Mutating a minibinder against 6-O-methylguanine DNA methyltransferase

The target is 6-O-methylguanine DNA methyltransferase, DNA binding domain protein, from the Terrabacteria group.

Target sequence: MDALMTFDESVYAAVRLIPRGRVATYGQIALLCGNPRASRAVGWALRRNPSPGAEIPCHRVVNREGRLAPAFAFGGPGAQRDLLEAEGVPFFADGRVDLKRCAWYGPKEGGSV

Starting binder sequence: SEEEEEKLFEKEFLELIEEGMDSPYYRDKLKDPAVKERLIAKYMRKFRPINRAVSEAGSAEAEEQFQDDYDDLLEALAEEIEKQ

Computed backbone of the complex, before any changes:
């Protein structure tokens, strides 16, 4: 943990680590930031991202059922989906991400056991 | 405080839906300011109890449930805007 980071900066740092083609849930990001009870705050931190051209892949964060953020979060319908599809993220027919195939659990995903 | 945090998230939700309604895609569908104001009031009224329930429970599970309810709420709002 970076002792000088704000919560928002911790969220951005964690989200930057999500690999292309993978997604994380709001709860997983909250856990990585040290507070599993902060999923709402993660969502708001992503909305507060101060740089529209920033290298923060906010589109790679989804809810625990694989649902995409509402269109308001990304400036219109389909924007987040288009980004994820370009990265090869698999979707179910109902528009949810197939988390079984692409969920990311952090830089130290479970052991090799 | 919990009351201050609850009010902050309420303010942030209002800003989110106002910004979303002002986006090029939705703005074109919301030309009548009376409709826009009615929808804002309706969805703020729906948001407040969802937000309060999470603050009262204070658990990781309640935070995850909030995300489900929040997504449902915004999908419903988007659907109502599309019908305008």

All structures and binding outcomes here are computed estimates, and none has been tested by experiment.

Trial 1 takes the starting binder as the baseline and mutates Leu16 to Phe in helix 1, where the leucine lies against the target's Trp44 and Arg47. By the model, the variant is about as likely to bind. The ring keeps Arg47 and trades Trp44 for the target's Phe72 and Ala73, so gain and loss may cancel. The baseline is unchanged.

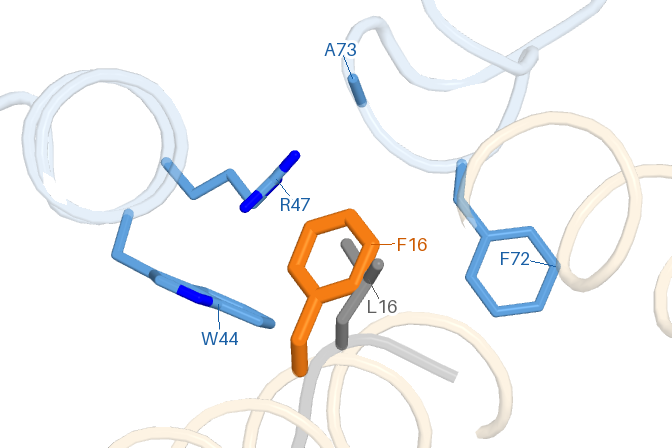
Leu16 to Phe, with the old side chain gray, the new one orange, and target Trp44, Arg47, Phe72 and Ala73 blue. Throughout, dashed lines are the polar contacts of just the one model drawn; the description keeps to bonds found in a majority of the models.

Trial 2 mutates Phe9 to Leu, replacing a helix 1 ring that rests on the target's Arg40 and Trp44. The calculation disfavors it, and Phe9 stays. No reliable binding pose emerges, but leucine plausibly fits less well against the flat faces of arginine and tryptophan.

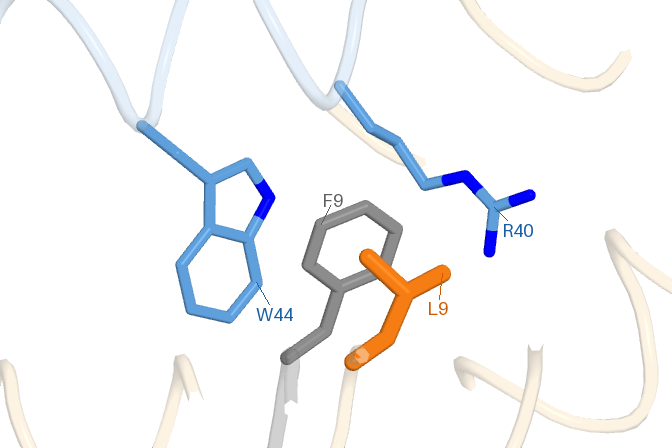
Phe9 to Leu, beside target Arg40 and Trp44.

Trial 3 combines Leu16 to Phe with Glu61 to Arg and Glu63 to Leu in helix 4. Leu16 touches target Trp44 and Arg47, Glu61 pairs with target Arg64, and Glu63 lies against target Arg37 and Arg40, forming a salt bridge with the latter. The model finds this variant far less likely to bind, and it is dropped. Its pose is uncertain. Removing two negative charges and adding a positive one probably suits these arginines poorly, though no single mutation can be blamed.

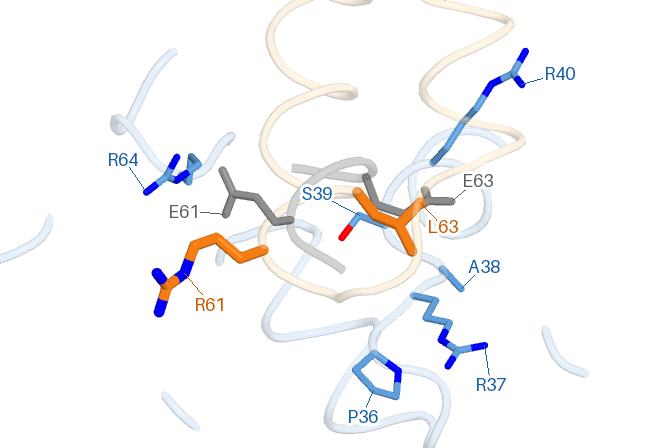
Glu63 to Leu and Glu61 to Arg, near target Arg37, Arg40 and Arg64.

Trial 4 mutates Glu63 to Gln alone. Besides its salt bridge, the glutamate makes a hydrogen bond to the backbone of target Arg40. The calculation strongly disfavors the mutation and cannot place the binder reliably, so Glu63 remains. Glutamine has nearly the same size and can still hydrogen bond, which suggests that the negative charge is what matters.

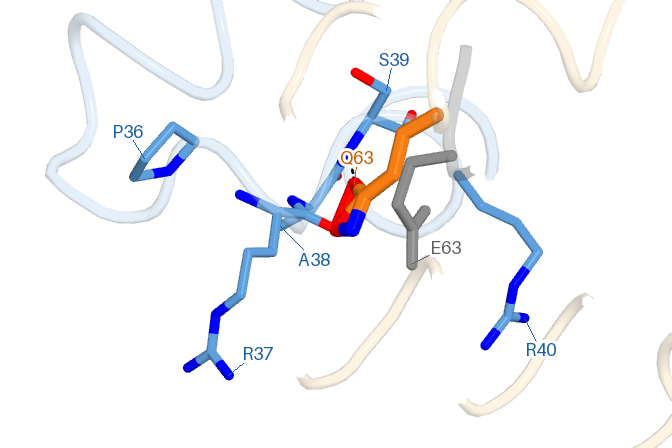
Glu63 to Gln, beside the target stretch from Pro36 to Arg40.

Trial 5 mutates Leu74 to Phe, where helix 4 meets the target's Pro70 and Phe72. Predicted binding is essentially unchanged, and the baseline stands. The ring touches the same two residues, while the binder's Ile17 loses contact with target Phe72. The extra bulk seems to redistribute packing without improving it.

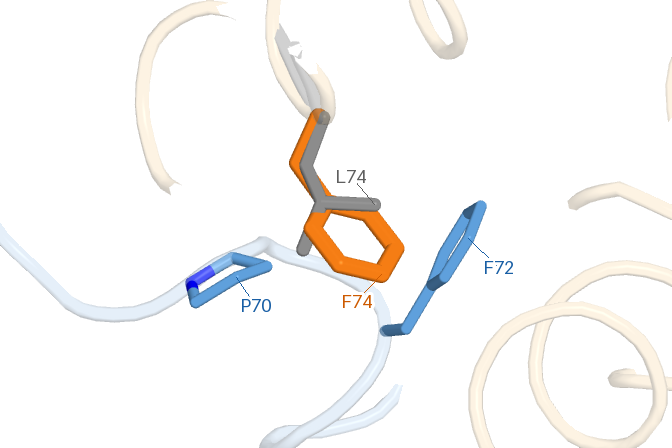
Leu74 to Phe, with target Pro70 and Phe72.

Trial 6 mutates Asp68 to Trp in helix 4. The aspartate hydrogen bonds to target Asn63 and pairs with target Arg64, although it also sits near the like charge of target Glu65. By the model, binding becomes far less likely, and the variant is discarded. There is no dependable pose to inspect, but a bulky indole may fit badly at this polar site, outweighing any relief of repulsion.

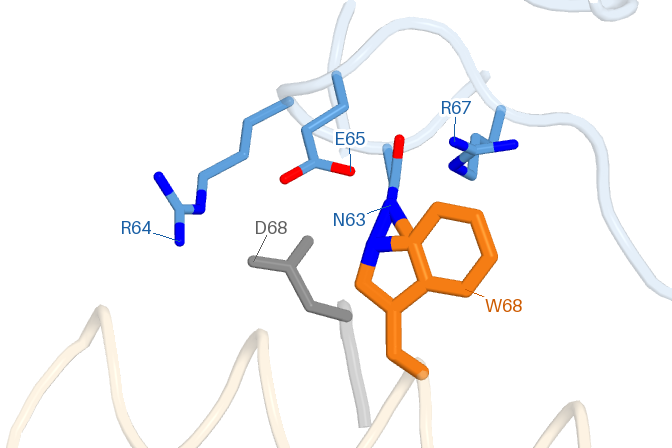
Asp68 to Trp, among target Asn63, Arg64, Glu65 and Arg67.

Trial 7 mutates Glu5 to Gln, early in helix 1, where the side chain only grazes target Arg40. The calculation is indifferent, so Glu5 is retained. Glutamine makes the same marginal contact. Neutralizing a glutamate probably costs less here than at binder position 63 because this one is so loosely engaged.

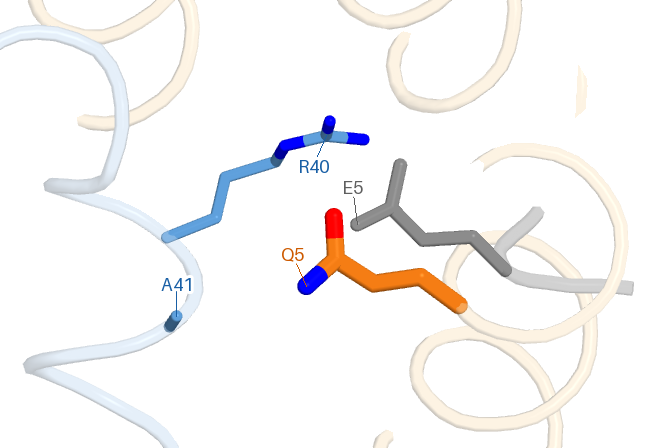
Glu5 to Gln, near target Arg40 and Ala41.

Trial 8 mutates Glu64 to Leu in helix 4. The glutamate hydrogen bonds to the target's Ser39 and Gly27 backbone and leans on target Arg64. The model rates binding about equally likely, and the baseline stays. Leucine loses both hydrogen bonds but keeps the packing. Those bonds may bring little net benefit, since polar groups must shed water to form them.

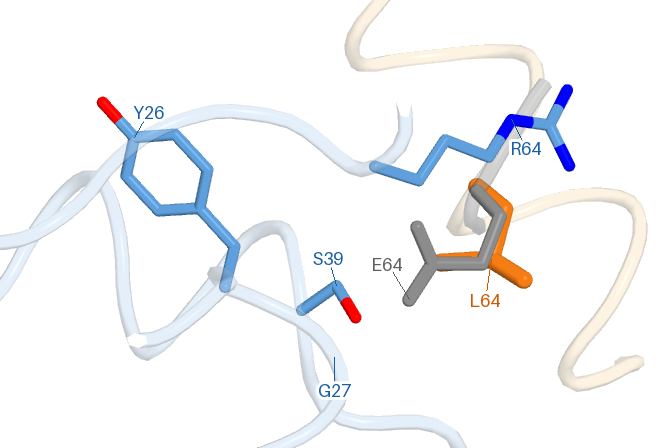
Glu64 to Leu, with target Tyr26, Gly27, Ser39 and Arg64.

Trial 9 mutates Phe9 to His, again changing the ring that meets target Arg40 and Trp44. This is heavily disfavored by the calculation and is not kept. The pose is unreliable. Taken with the leucine result, the outcome suggests that the site prefers a ring that is both aromatic and nonpolar, whereas histidine is smaller and polar.

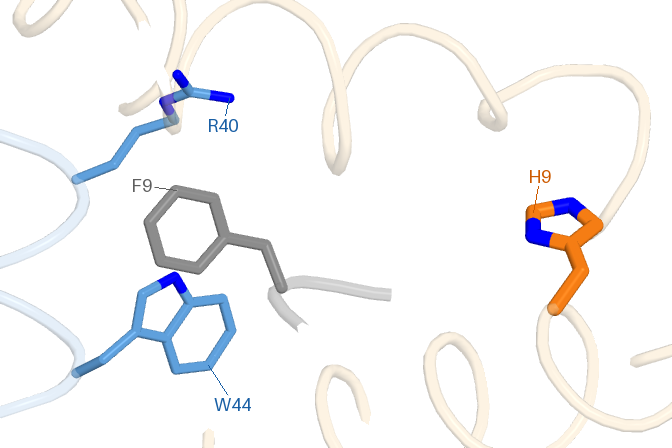
Phe9 to His, laid onto the baseline pose beside target Arg40 and Trp44.

Trial 10 combines Ile17 to Leu, Glu64 to Gln and Leu74 to Ile. Ile17 in helix 1 and Leu74 both touch target Phe72, while Glu64 bonds to target Gly27 and Ser39. The combination is far less likely to bind, by the model, and is set aside. No trustworthy pose shows why. Altered branching at two positions around target Phe72 might spoil the fit, but the three effects cannot be separated.

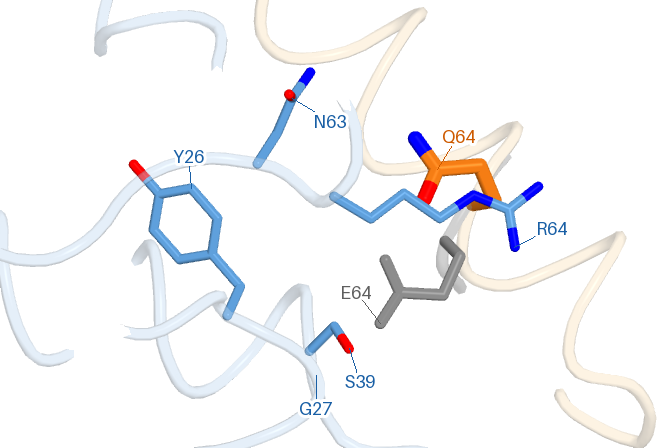
Glu64 to Gln, near target Gly27, Ser39 and Arg64.

Trial 11 makes the mutations Phe9 to Tyr, Gly58 to Trp and Asp72 to Tyr. Phe9 contacts target Arg40 and Trp44, the loop residue Gly58 bonds through its backbone to target Arg37, and Asp72 in helix 4 pairs with target Arg67. The calculation strongly disfavors the set, leaving the baseline in place. With the pose unresolved, the added hydroxyl, a bulkier and less flexible loop, and the lost charge are all possible causes.

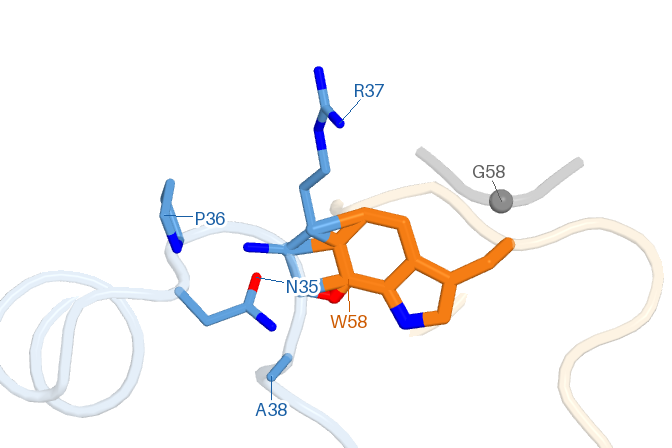
Gly58 to Trp, beside target Asn35, Pro36, Arg37 and Ala38.

Trial 12 mutates Ala78 to Glu, late in helix 4, where alanine has no consistent contact with the target. By the model, this variant is more likely to bind, and it becomes the baseline. Glu78 lies against target Pro70, Ala71 and Phe72 and hydrogen bonds to the Ala71 backbone. Its longer reach probably explains the gain, which comes even as the binder's Ala60 loses contact with target Arg37.

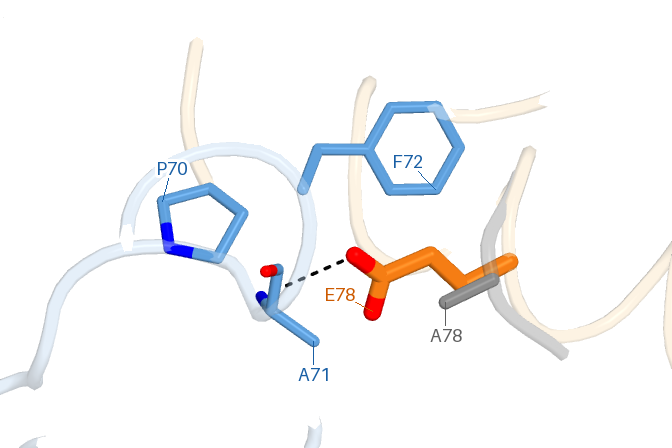
Ala78 to Glu, with target Pro70, Ala71 and Phe72.

Trial 13 mutates Glu61 to Asp. This glutamate pairs with target Arg64 in the starting design but has no persistent partner in the present baseline. Binding becomes far less likely in the model, so Glu61 stays. The variant has no reliable pose, and the contacts do not explain the result. One possibility is that aspartate, a poorer helix former, unsettles the beginning of helix 4.

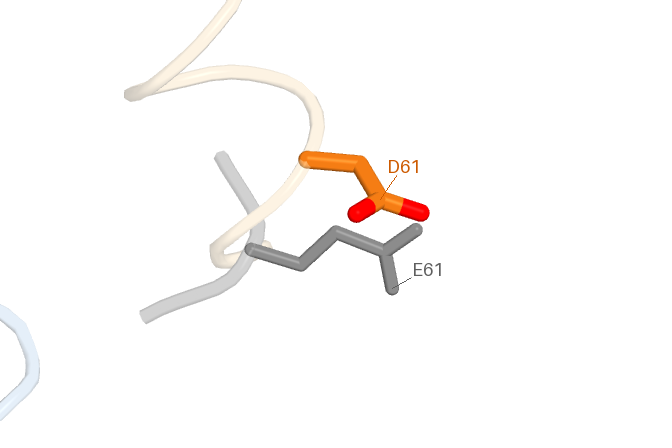
Glu61 to Asp, with no target residue near enough to be drawn.

Trial 14 mutates Asp71 to Ile in the middle of helix 4, where the aspartate hydrogen bonds to target Asn63. The calculation strongly favors it, and Ile71 joins Glu78 in the baseline. Isoleucine nestles against target Asn63, Arg67 and Pro70, while the binder's Asp68 switches its salt bridge from target Arg64 to Arg67. Covering the proline ring and the arginine's carbon chain with a nonpolar group is probably worth more than the lost hydrogen bond.

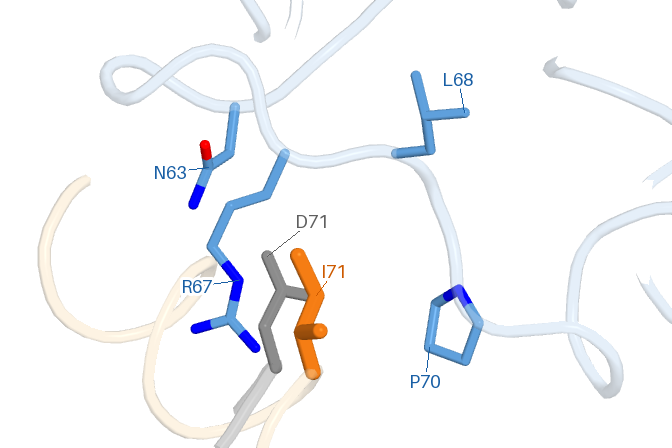
Asp71 to Ile, among target Asn63, Arg67, Leu68 and Pro70.

Trial 15 combines Phe47 to Leu in helix 3 with Glu75 to Asp and Leu77 to Ile in helix 4. The original residues meet target Trp44, Arg67 and Phe72, respectively. The model makes this variant far less likely to bind, and none of it is kept. Asp75 and Ile77 preserve their partners, but Leu47 no longer holds Trp44. Elsewhere, the binder's Glu5, Leu16 and Met21 lose their baseline contacts with target Arg40, Ala73 and Phe72, respectively. Such scattered losses suggest a shift of helix 1, without identifying the mutation responsible.

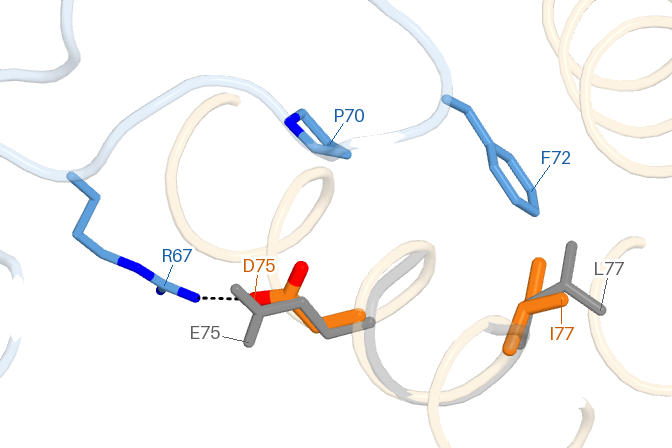
Glu75 to Asp and Leu77 to Ile, with target Arg67, Pro70 and Phe72.

Trial 16 repeats Leu16 to Phe on the current baseline, where the leucine touches target Trp44, Arg47 and Ala73. The calculation shows no clear preference, and the baseline holds. The ring exchanges Trp44 for target Phe72, and the binder's Glu78 picks up target Pro70 as Ile71 lets it go. These again look like even trades.

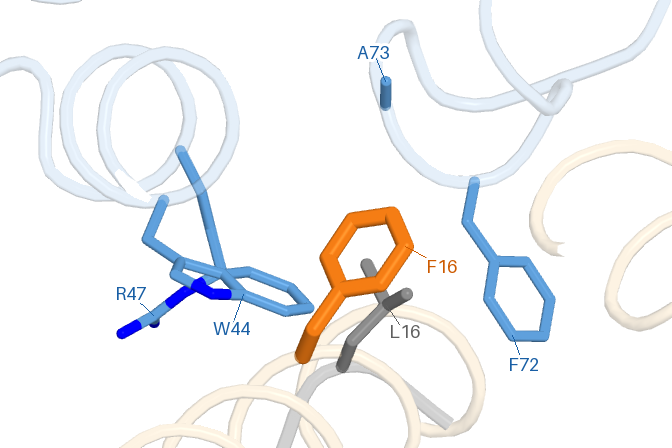
Leu16 to Phe, beside target Trp44, Arg47, Phe72 and Ala73.

Trial 17 joins Leu16 to Phe with Val54 to Ala and Leu74 to Val. Leu16 has the contacts just described, Val54 in helix 3 rests on target Arg40, and Leu74 now touches only target Pro70. The calculation favors this combination, and all three mutations enter the baseline. Phe16 meets target Arg47, Phe72 and Ala73, Ala54 keeps Arg40, and Val74 reaches both Pro70 and Phe72. Among other adjustments, the binder's Asp68 gains a backbone hydrogen bond to target Arg67, and its Tyr25 loses target Gly76. The smaller valine may complement the larger Phe16 around target Phe72. Since Phe16 alone makes little difference, the gain appears to need at least one of its companions.

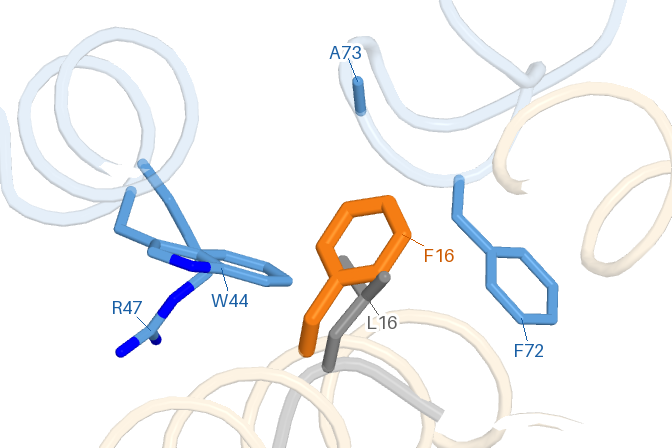
Leu16 to Phe, shown with target Trp44, Arg47, Phe72 and Ala73.

Trial 18 mutates Ser59 to Tyr in the loop before helix 4, where serine just brushes target Arg37. By the model, the variant is much less likely to bind, so Ser59 remains. No dependable pose is found, and so faint a contact does not explain the loss. Tyrosine might crowd the loop or change its shape.

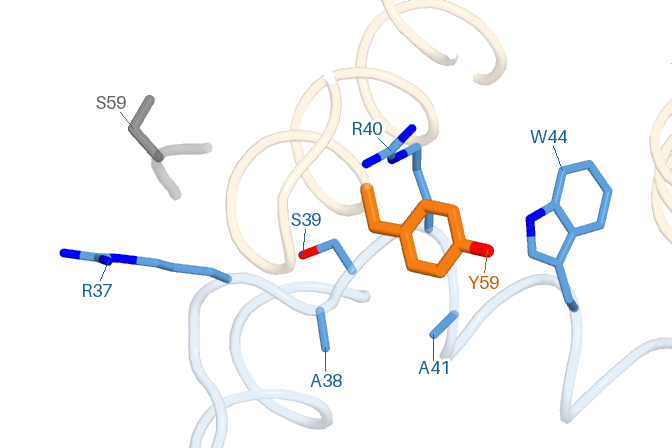
Ser59 to Tyr, laid onto the baseline pose near target Arg37, Arg40 and Trp44.

Trial 19 mutates Phe47 to Ala, removing the helix 3 ring that touches target Trp44. The predicted likelihood of binding is about the same, and Phe47 is retained. Alanine makes no lasting target contact. The binder's Phe9, Glu19 and Tyr70 lose target Arg40, Arg47 and Pro70, respectively, while its Tyr26 gains target Pro77. The ring seems dispensable in this baseline, which cautions against blaming position 47 alone for trial 15.

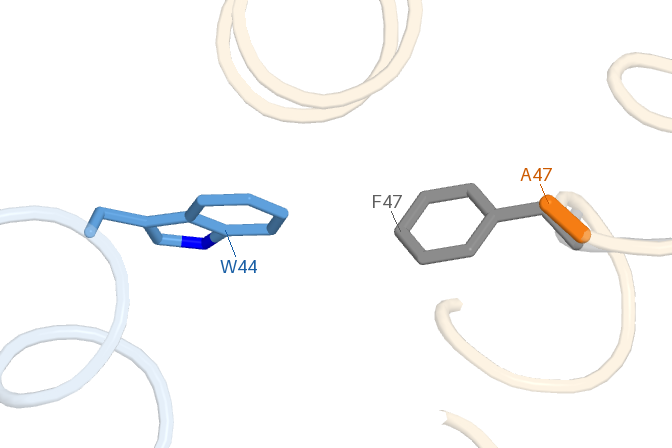
Phe47 to Ala, beside target Trp44.

The best design overall is that of trial 17, which carries Leu16 to Phe, Val54 to Ala, Asp71 to Ile, Leu74 to Val and Ala78 to Glu. The model places it confidently on the target and finds it far more likely to bind than the starting design.

Final binder sequence: SEEEEEKLFEKEFLEFIEEGMDSPYYRDKLKDPAVKERLIAKYMRKFRPINRAASEAGSAEAEEQFQDDYIDLVEALEEEIEKQ

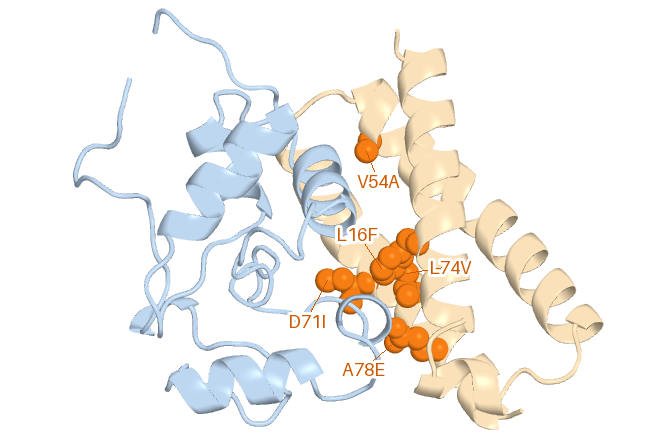
The final complex, with the target pale blue, the binder pale orange and the side chains that differ from the start as orange spheres.

Against this target, the predictions favor a binder that offers acidic side chains to the arginines and nonpolar ones to the exposed rings. Around target Arg40 and Trp44, they favor a charged glutamate at binder position 63 and phenylalanine at position 9, with the binder's Phe13, Phe66 and Tyr70 adding contacts that no trial tests. Near target Asn63 and Arg67, they favor isoleucine at binder position 71, the largest gain from a single mutation, flanked by the acidic Asp68, Asp72 and Glu75. At the target stretch from Pro70 to Ala73, they favor Glu78 in the binder, long enough to reach the backbone. The binder's Phe16 and Val74 also cover this patch, but are favored only as a set with Ala54.

The calculations argue against neutralizing the binder's Glu63, replacing Phe9 with leucine or histidine, shortening Glu61 to aspartate, or placing large aromatic side chains at positions 59 and 68. Binder positions 5, 47 and 64 tolerate the single mutations tried. A visible contact can therefore be dispensable, while a residue with almost none can matter greatly to predicted binding.